Designing a minibinder against a MarR family protein

The surface this binder covers, on a MarR family protein from Actinomycetes, is rich in arginine and spans helices, strands and loops. The structures and outcomes described here come from a structure prediction model, so real binding may differ.

Target sequence: MTASPSRGDRWTFLTNHARVLLHIARDPEVRLRDVAASIGITERATQAIVADLEAAGYLSRTRVGRRNRYTIDPTVALRHPSEADHPVGDLLDTFLHREDPPAAPASRDTAAREGERREVSGARRPEDLRT

Starting design: PPKTMRELVDLVMRQLELPESMRPRVDAAFRALQAAGGGLSDEEKERIARAPAGPGVTDLDIDFMIDAYEDWAAQ

Predicted structure:
């Protein structure tokens, strides 16, 4: 019962899979223990979610020393048939580009270049909706 | 944050959802890291922790244990 506290009238919009992916997208070198603490689930549960995301093709990892660095493929479609015409990058763009520039000057030889391609629908700026 | 090694072991058991039968192995891994001291490479830390922990833990589990140990030891 630790993975989802929303029972009865306490539901939330995002699953823990979405939350883990967003944490990794914000910091591709994040420690999973920090993700777990932020979401309020165990390290084991977080590892299981990362394995699910990896198996589905949303992310991969590379070991750098004893740390993992993650690469996200923003072009992979959302899994539910009702949303599968959208790539996961649409979700990521909504949360990662709303308010601030990323800390972009970090490691350039890594997956951040692939995970930050602008294939997501950032073109939904409010001024474009004035029609 | 854990203050004692017993609390550190408790944290790891809870976070990795390990059966109580694993507690002696987790304790032995931390005692081995402590006995080895500082200045170890990442490969050495993994080897030292993995041997007592045994086959019941994954590579990610070992990484978590080492990170938790190092945070605790740095206090």
């Amino acid at each position: 019962m630790t993975a989802s506290p929303s029972r009865g009238d306490r539901w939330t919009f995002l699953t823990n899979h979405a939350r883990v992916l967003l944490h990794i997208a914000r910091d591709p070198e994040v420690r999973l223990r920090d993700v777990a603490a932020s979401i309020g689930i165990t390290e084991r549960a977080t590892q299981a979610i990362v394995a699910d995301l990896e198996a589905a093709g949303y992310l991969s990892r590379t070991r750098v020393g004893r740390r993992n660095r993650y690469t996200i493929d923003p072009t992979v479609a959302l899994r539910h048939p009702s949303e599968a015409d959208h790539p996961v990058g649409d979700l990521l763009d909504t949360f990662l580009h709303r308010e601030d520039p990323p800390a972009a000057p970090a490691s350039r030889d890594t997956a951040a270049r692939e995970g930050e391609r602008r294939e997501v629908s950032g073109a939904r700026r409010p001024e474009d909706l004035r029609t | 944050p854990p203050k004692t090694m017993r609390e550190l072991v408790d944290l790891v058991m809870r976070q990795l959802e390990l059966p109580e039968s694993m507690r002696p192995r987790v304790d032995a891994a931390f005692r081995a890291l402590q006995a080895a001291g500082g200045g170890l490479s990442d490969e050495e830390k993994e080897r030292i922790a993995r041997a007592p922990a045994g086959p019941g833990v994954t590579d990610l589990d070992i990484d978590f244990m080492i990170d938790a140990y190092e945070d605790w030891a740095a206090q």

Initially, the binder's Gln15, Leu16 and Glu17, where helix 1 runs into a loop, meet the target's Thr42, Glu43 and Arg44. Binder helices 3 and 4 present acidic side chains to target Arg33, Arg44, Arg63 and Arg66, while the binder's Leu60 and Phe64 add nonpolar contact. Each trial is compared with the working design, the best one so far.

Trial 1, Q15Y, scores far below the starting design. The binder's Gln15 makes main-chain hydrogen bonds with target Glu43 and Arg44, and its side chain bonds to the Glu43 backbone. With tyrosine, the model finds no reliable placement for the binder, perhaps because the ring cannot reproduce that close polar fit. Glutamine stays.

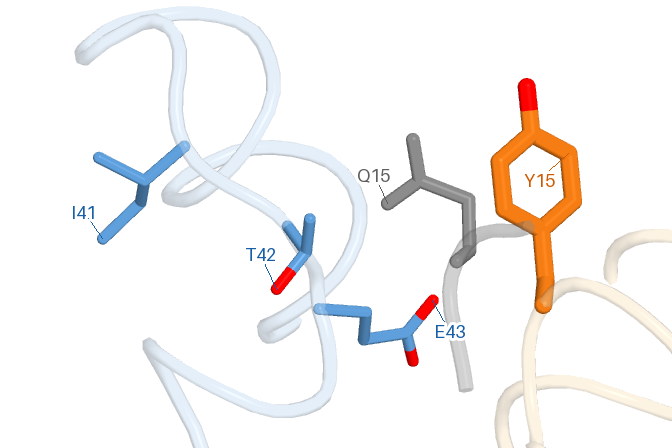
Q15Y beside target Ile41, Thr42 and Glu43, with the old side chain gray, the new one orange and target residues blue. In every panel, a dashed line is a polar contact in that particular model; the discussion ignores those that don't recur across predictions.

In trial 2, E46T outperforms the working design in silico and is carried forward. Glu46, on binder helix 3, forms a salt bridge with target Arg63 and lies against Arg66, whereas threonine only grazes Arg66. That target arginine now rests against binder Asp63 and loses a backbone hydrogen bond from binder Asp42. The shorter side chain may let Arg66 settle better, and the salt bridge appears dispensable.

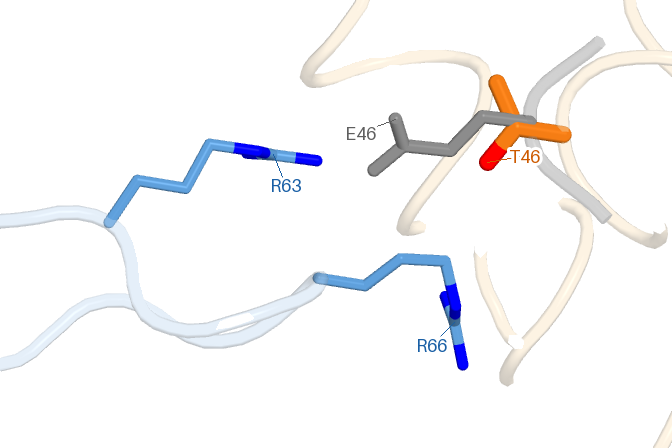
E46T with target Arg63 and Arg66.

L60F, in trial 3, scores below the working design and is dropped. Leu60 on binder helix 4 rests against target Gln47. Phenylalanine keeps that contact, adds a backbone hydrogen bond there and reaches target Arg61, but binder Asp63 loses its salt bridge to target Arg66. The ring may gain its contacts by displacing a more useful one.

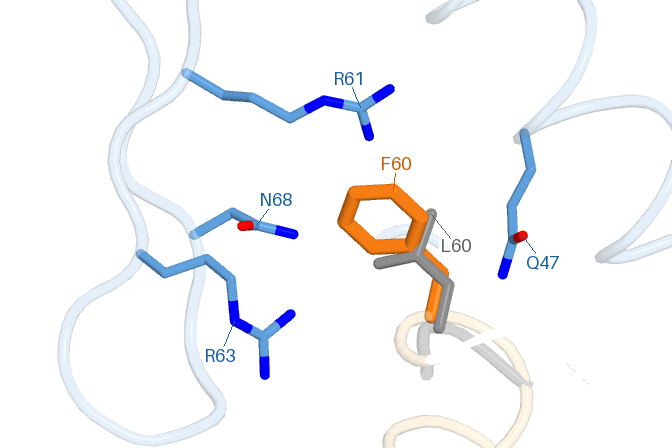
L60F with target Gln47, Arg61, Arg63 and Asn68.

Trial 4 introduces A68Y, which underperforms by a wide margin in silico. Ala68 on binder helix 4 hardly reaches target Arg33, while tyrosine presses against it. Meanwhile, binder Asp63 loses its salt bridge, backbone hydrogen bond and packing with target Arg66, suggesting that the added bulk shifts the helix. Alanine is retained.

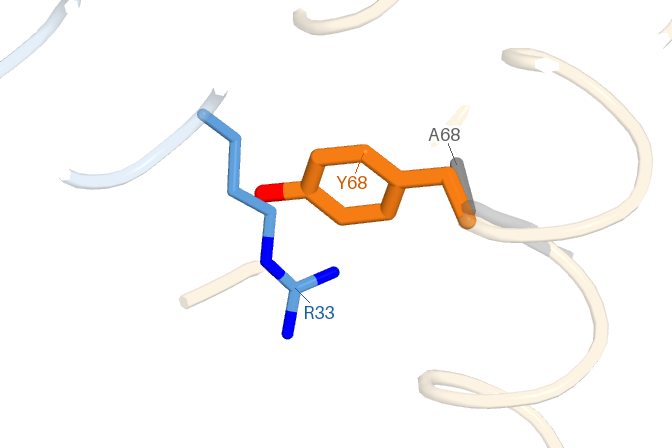
A68Y near target Arg33, with the old binder superimposed on the new pose.

With E17K, trial 5 scores about level with the working design, which stands. In the binder's loop, lysine lies against target Thr42 and Arg44 as glutamate does, but lacks the hydrogen bond to Thr42. Neither that bond nor the negative charge seems essential.

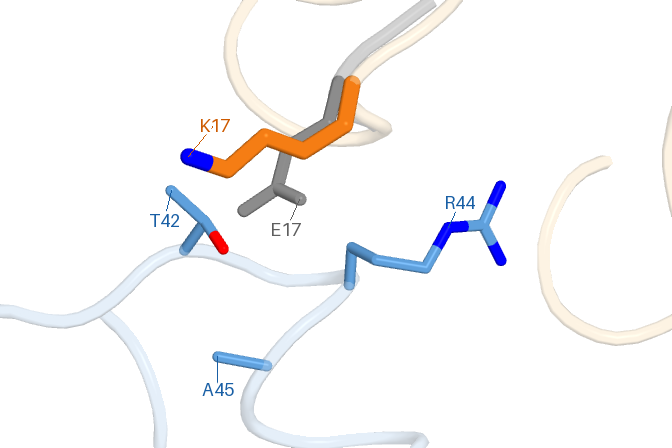
E17K with target Thr42, Arg44 and Ala45.

Q15P puts trial 6 far below the working design and is discarded. Proline preserves the binder's main-chain hydrogen bonds with target Glu43 and Arg44, but loses the side-chain bond to the Glu43 backbone and the contact with target Thr42. Farther away, contacts around target Arg66 rearrange. The main-chain bonds alone appear insufficient, although proline may also strain the helix.

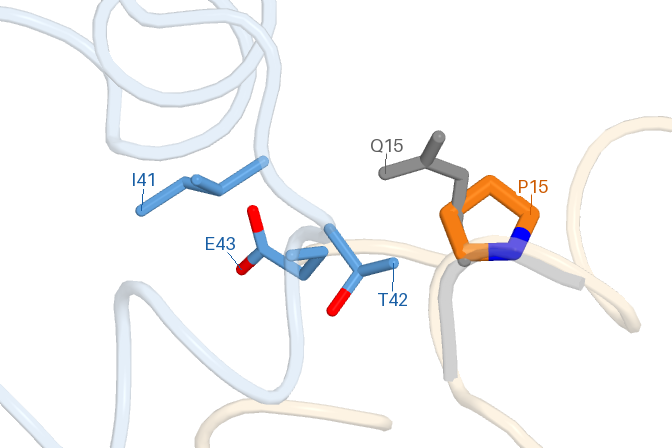
Q15P with target Ile41, Thr42 and Glu43.

Trial 7, L11E, scores above the working design and replaces it. Neither side chain, on binder helix 1, makes steady contact with the target. Elsewhere, binder Asp71 gains a salt bridge to target Arg31 and packs against Arg33, while binder Asp67 lets go of Arg33. Extra negative charge may suit this basic surface, but any effect seems indirect.

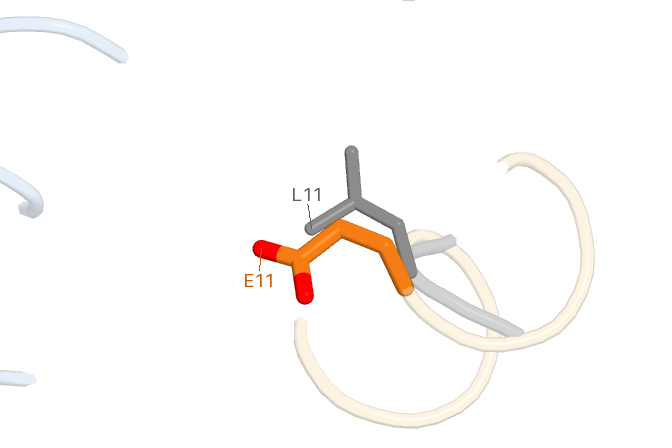
L11E, with no target residue close enough to draw.

The pair Q34R/T46I in trial 8 performs much like the working design in silico and is not kept. Position 34, on binder helix 2, has no lasting target contact with either residue. Isoleucine at binder position 46 lies more fully against target Arg66 than threonine does, with no evident benefit, though the two substitutions could offset each other.

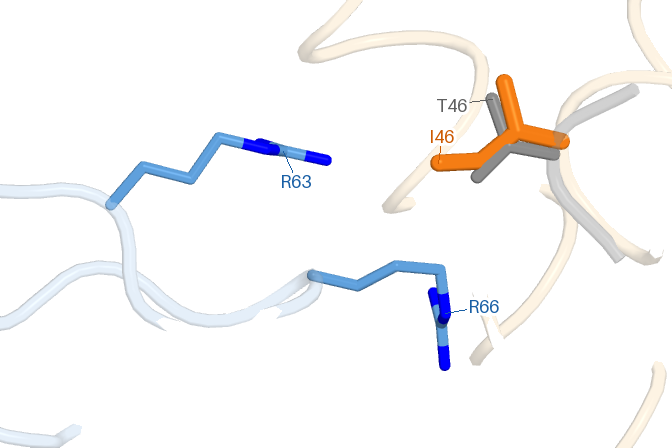
T46I with target Arg63 and Arg66.

In trial 9, M13V/F30L outperforms the working design in silico, and both substitutions are carried forward. These positions, on binder helices 1 and 2, lack steady target contacts before and after. Binder Asp67 gains a salt bridge to target Arg67, and binder Asp71 stops packing against target Arg33. Smaller nonpolar side chains may adjust how the binder's helices fit together, but neither substitution can be credited alone.

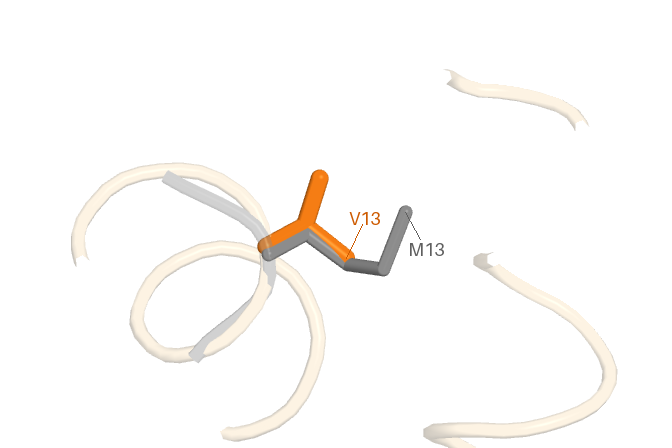
M13V, with no target residue near enough to show.

Trial 10 makes the substitution Q15T and scores far below the working design. Where the binder's glutamine touches target Thr42 and bonds with Glu43 and Arg44, threonine leaves the model without a dependable complex. Although polar, it is probably too short to reach the Glu43 backbone in the same way. It is set aside.

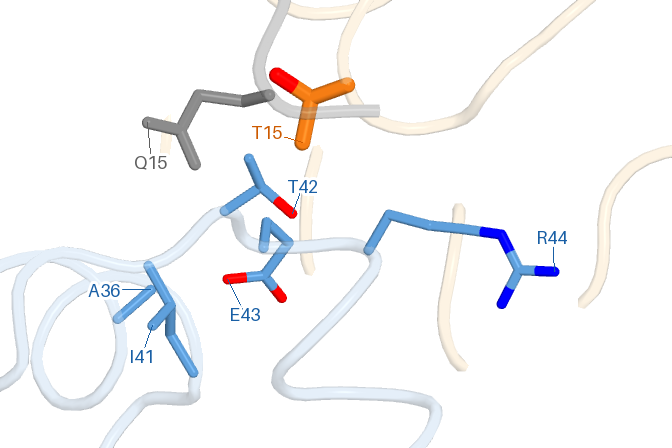
Q15T with target Ala36, Ile41, Thr42, Glu43 and Arg44.

Q15E, in trial 11, scores on a par with the working design, so glutamine remains. Glutamate has nearly the same shape and keeps all the contacts with target Thr42, Glu43 and Arg44. Target Arg33 also gains a salt bridge to binder Glu11, but comes near the like charge of binder Lys3. Position 15 seems to depend on reach and a hydrogen-bonding tip, whether neutral or acidic.

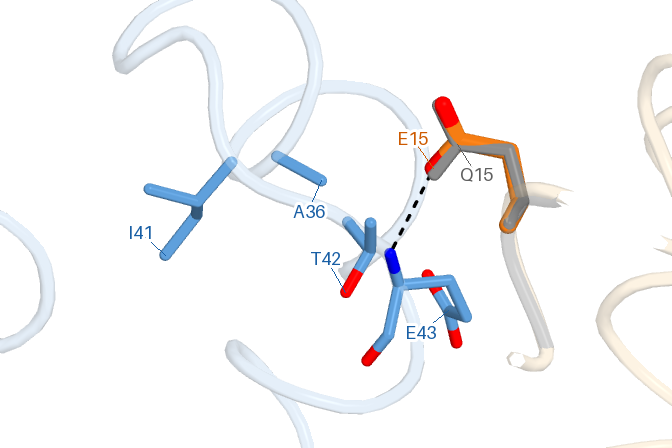
Q15E with target Ala36, Ile41, Thr42 and Glu43.

Trial 12, L16I, underperforms in silico and is not adopted. Both residues, at the end of binder helix 1, lie against target Glu43 and make a backbone hydrogen bond with Arg44, so the contacts do not explain the decline. Isoleucine branches closer to the main chain, which may suit this helix less well.

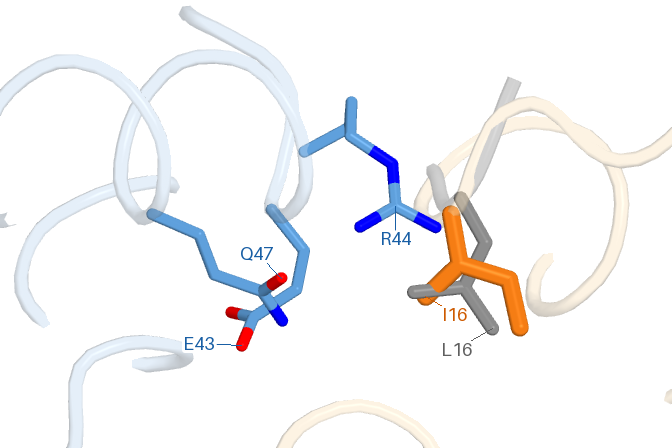
L16I with target Glu43, Arg44 and Gln47.

Q15M/L18T leaves trial 13 scoring far below the working design, and both are dropped. No reliable pose emerges. Methionine lacks the polar tip with which binder Gln15 bonds to the target's Glu43 backbone, while threonine replaces a binder loop leucine that only brushes target Arg44. Earlier trials make position 15 the likelier cause, though this one cannot separate them.

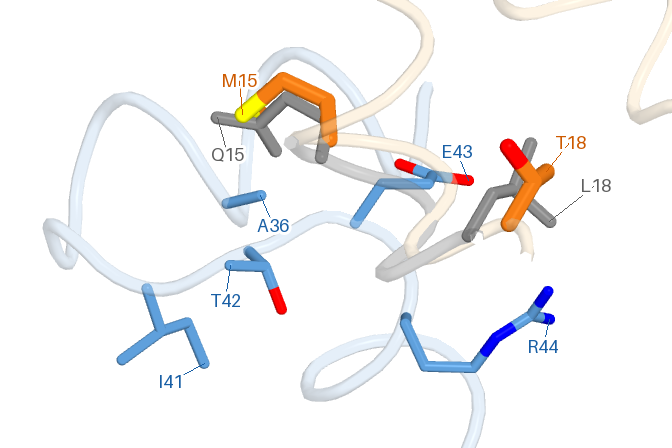
Q15M/L18T superimposed on the earlier design's pose, with target Ala36, Ile41, Thr42, Glu43 and Arg44.

Trial 14 combines F64A/D67L and underperforms heavily in silico, leaving the working design unchanged. On binder helix 4, Phe64 lies against target Arg33 and Glu43, whereas alanine scarcely reaches Glu43. Binder Asp67 touches target Arg31 and forms salt bridges with Arg66 and Arg67, whereas leucine merely rests on Arg66. Several neighboring contacts also change. Lost packing, lost charge pairing or both could be responsible.

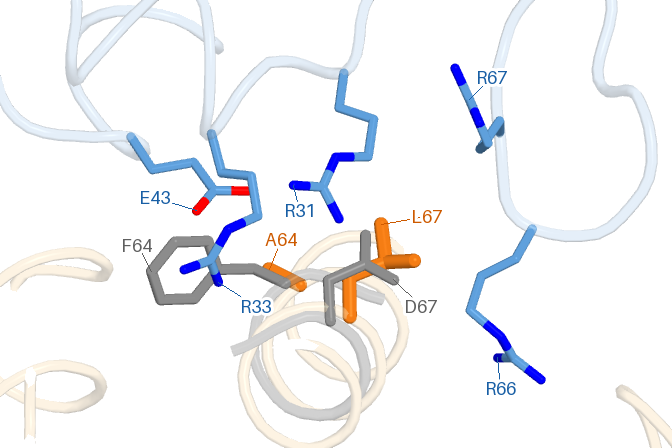
F64A/D67L with target Arg31, Arg33, Glu43, Arg66 and Arg67.

With D71F, trial 15 scores far below the working design and is discarded. Asp71 on binder helix 4 forms salt bridges with target Arg31 and Arg33, but phenylalanine only skims Arg33. Binder Asp67 also loses its bridge to target Arg67, and binder Lys45 comes close to the positive target Arg66. A ring seems a poor replacement for a carboxylate between two arginines.

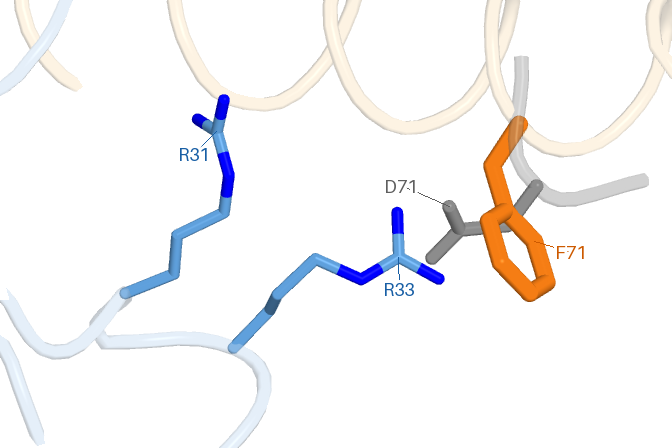
D71F with target Arg31 and Arg33.

F64Y, in trial 16, scores about the same as the working design, so phenylalanine stays. The binder's tyrosine keeps the packing against target Arg33 and Glu43 and adds a hydrogen bond to Arg33. The shared aromatic ring probably supplies what matters here.

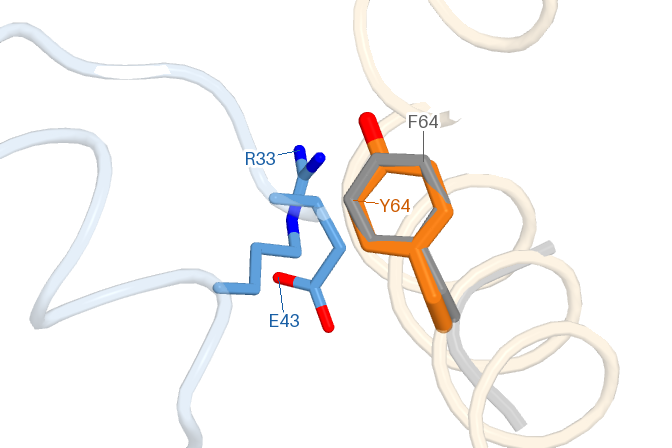
F64Y with target Arg33 and Glu43.

Trial 17, D71Q, underperforms sharply in silico and is not kept. Glutamine touches target Arg33 and hydrogen bonds to it, but both of the aspartate's salt bridges are gone. Binder Asp67 switches its bridge from target Arg67 to Arg31. Together with D71F, this suggests that position 71 needs negative charge and that polarity is not enough.

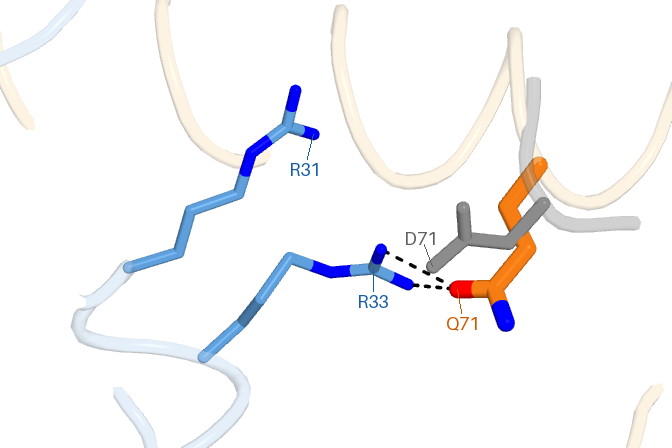
D71Q with target Arg31 and Arg33.

The best design overall carries L11E/M13V/F30L/E46T. It scores far above the starting design, and its interface is predicted with confidence.

Final design: PPKTMRELVDEVVRQLELPESMRPRVDAALRALQAAGGGLSDEEKTRIARAPAGPGVTDLDIDFMIDAYEDWAAQ

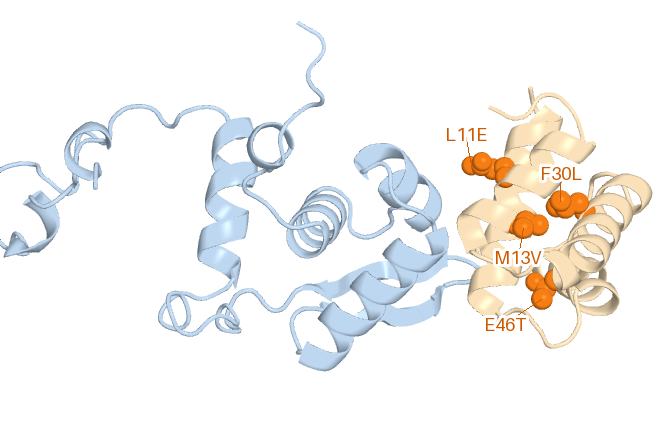
The whole final complex, with the target pale blue, the binder pale orange and side chains that differ from the start as orange spheres.

The predictions favor a binder that fits closely against the target's Thr42 to Arg44 stretch and meets the surrounding arginines with carboxylates. Binder position 15 does best with glutamine or glutamate, which can bond to the target's Glu43 backbone. Position 16 prefers leucine to isoleucine, while position 17 tolerates either charge.

On binder helix 4, the predictions favor Asp71 between target Arg31 and Arg33. They also support keeping Asp61 against target Arg44, Asp63 against Arg63 and Arg66, and Asp67 against Arg66 and Arg67, although none of these three was changed alone. Phenylalanine and tyrosine both suit binder position 64, over target Arg33 and Glu43. Threonine is preferred to glutamate at binder position 46, and changes away from the interface can also help.

The substitutions to avoid, by these predictions, are those that remove the long polar side chain at binder position 15, neutralize position 71, or put aromatic rings at positions 60 and 68, where added contact comes at the cost of binder Asp63's salt bridge to target Arg66.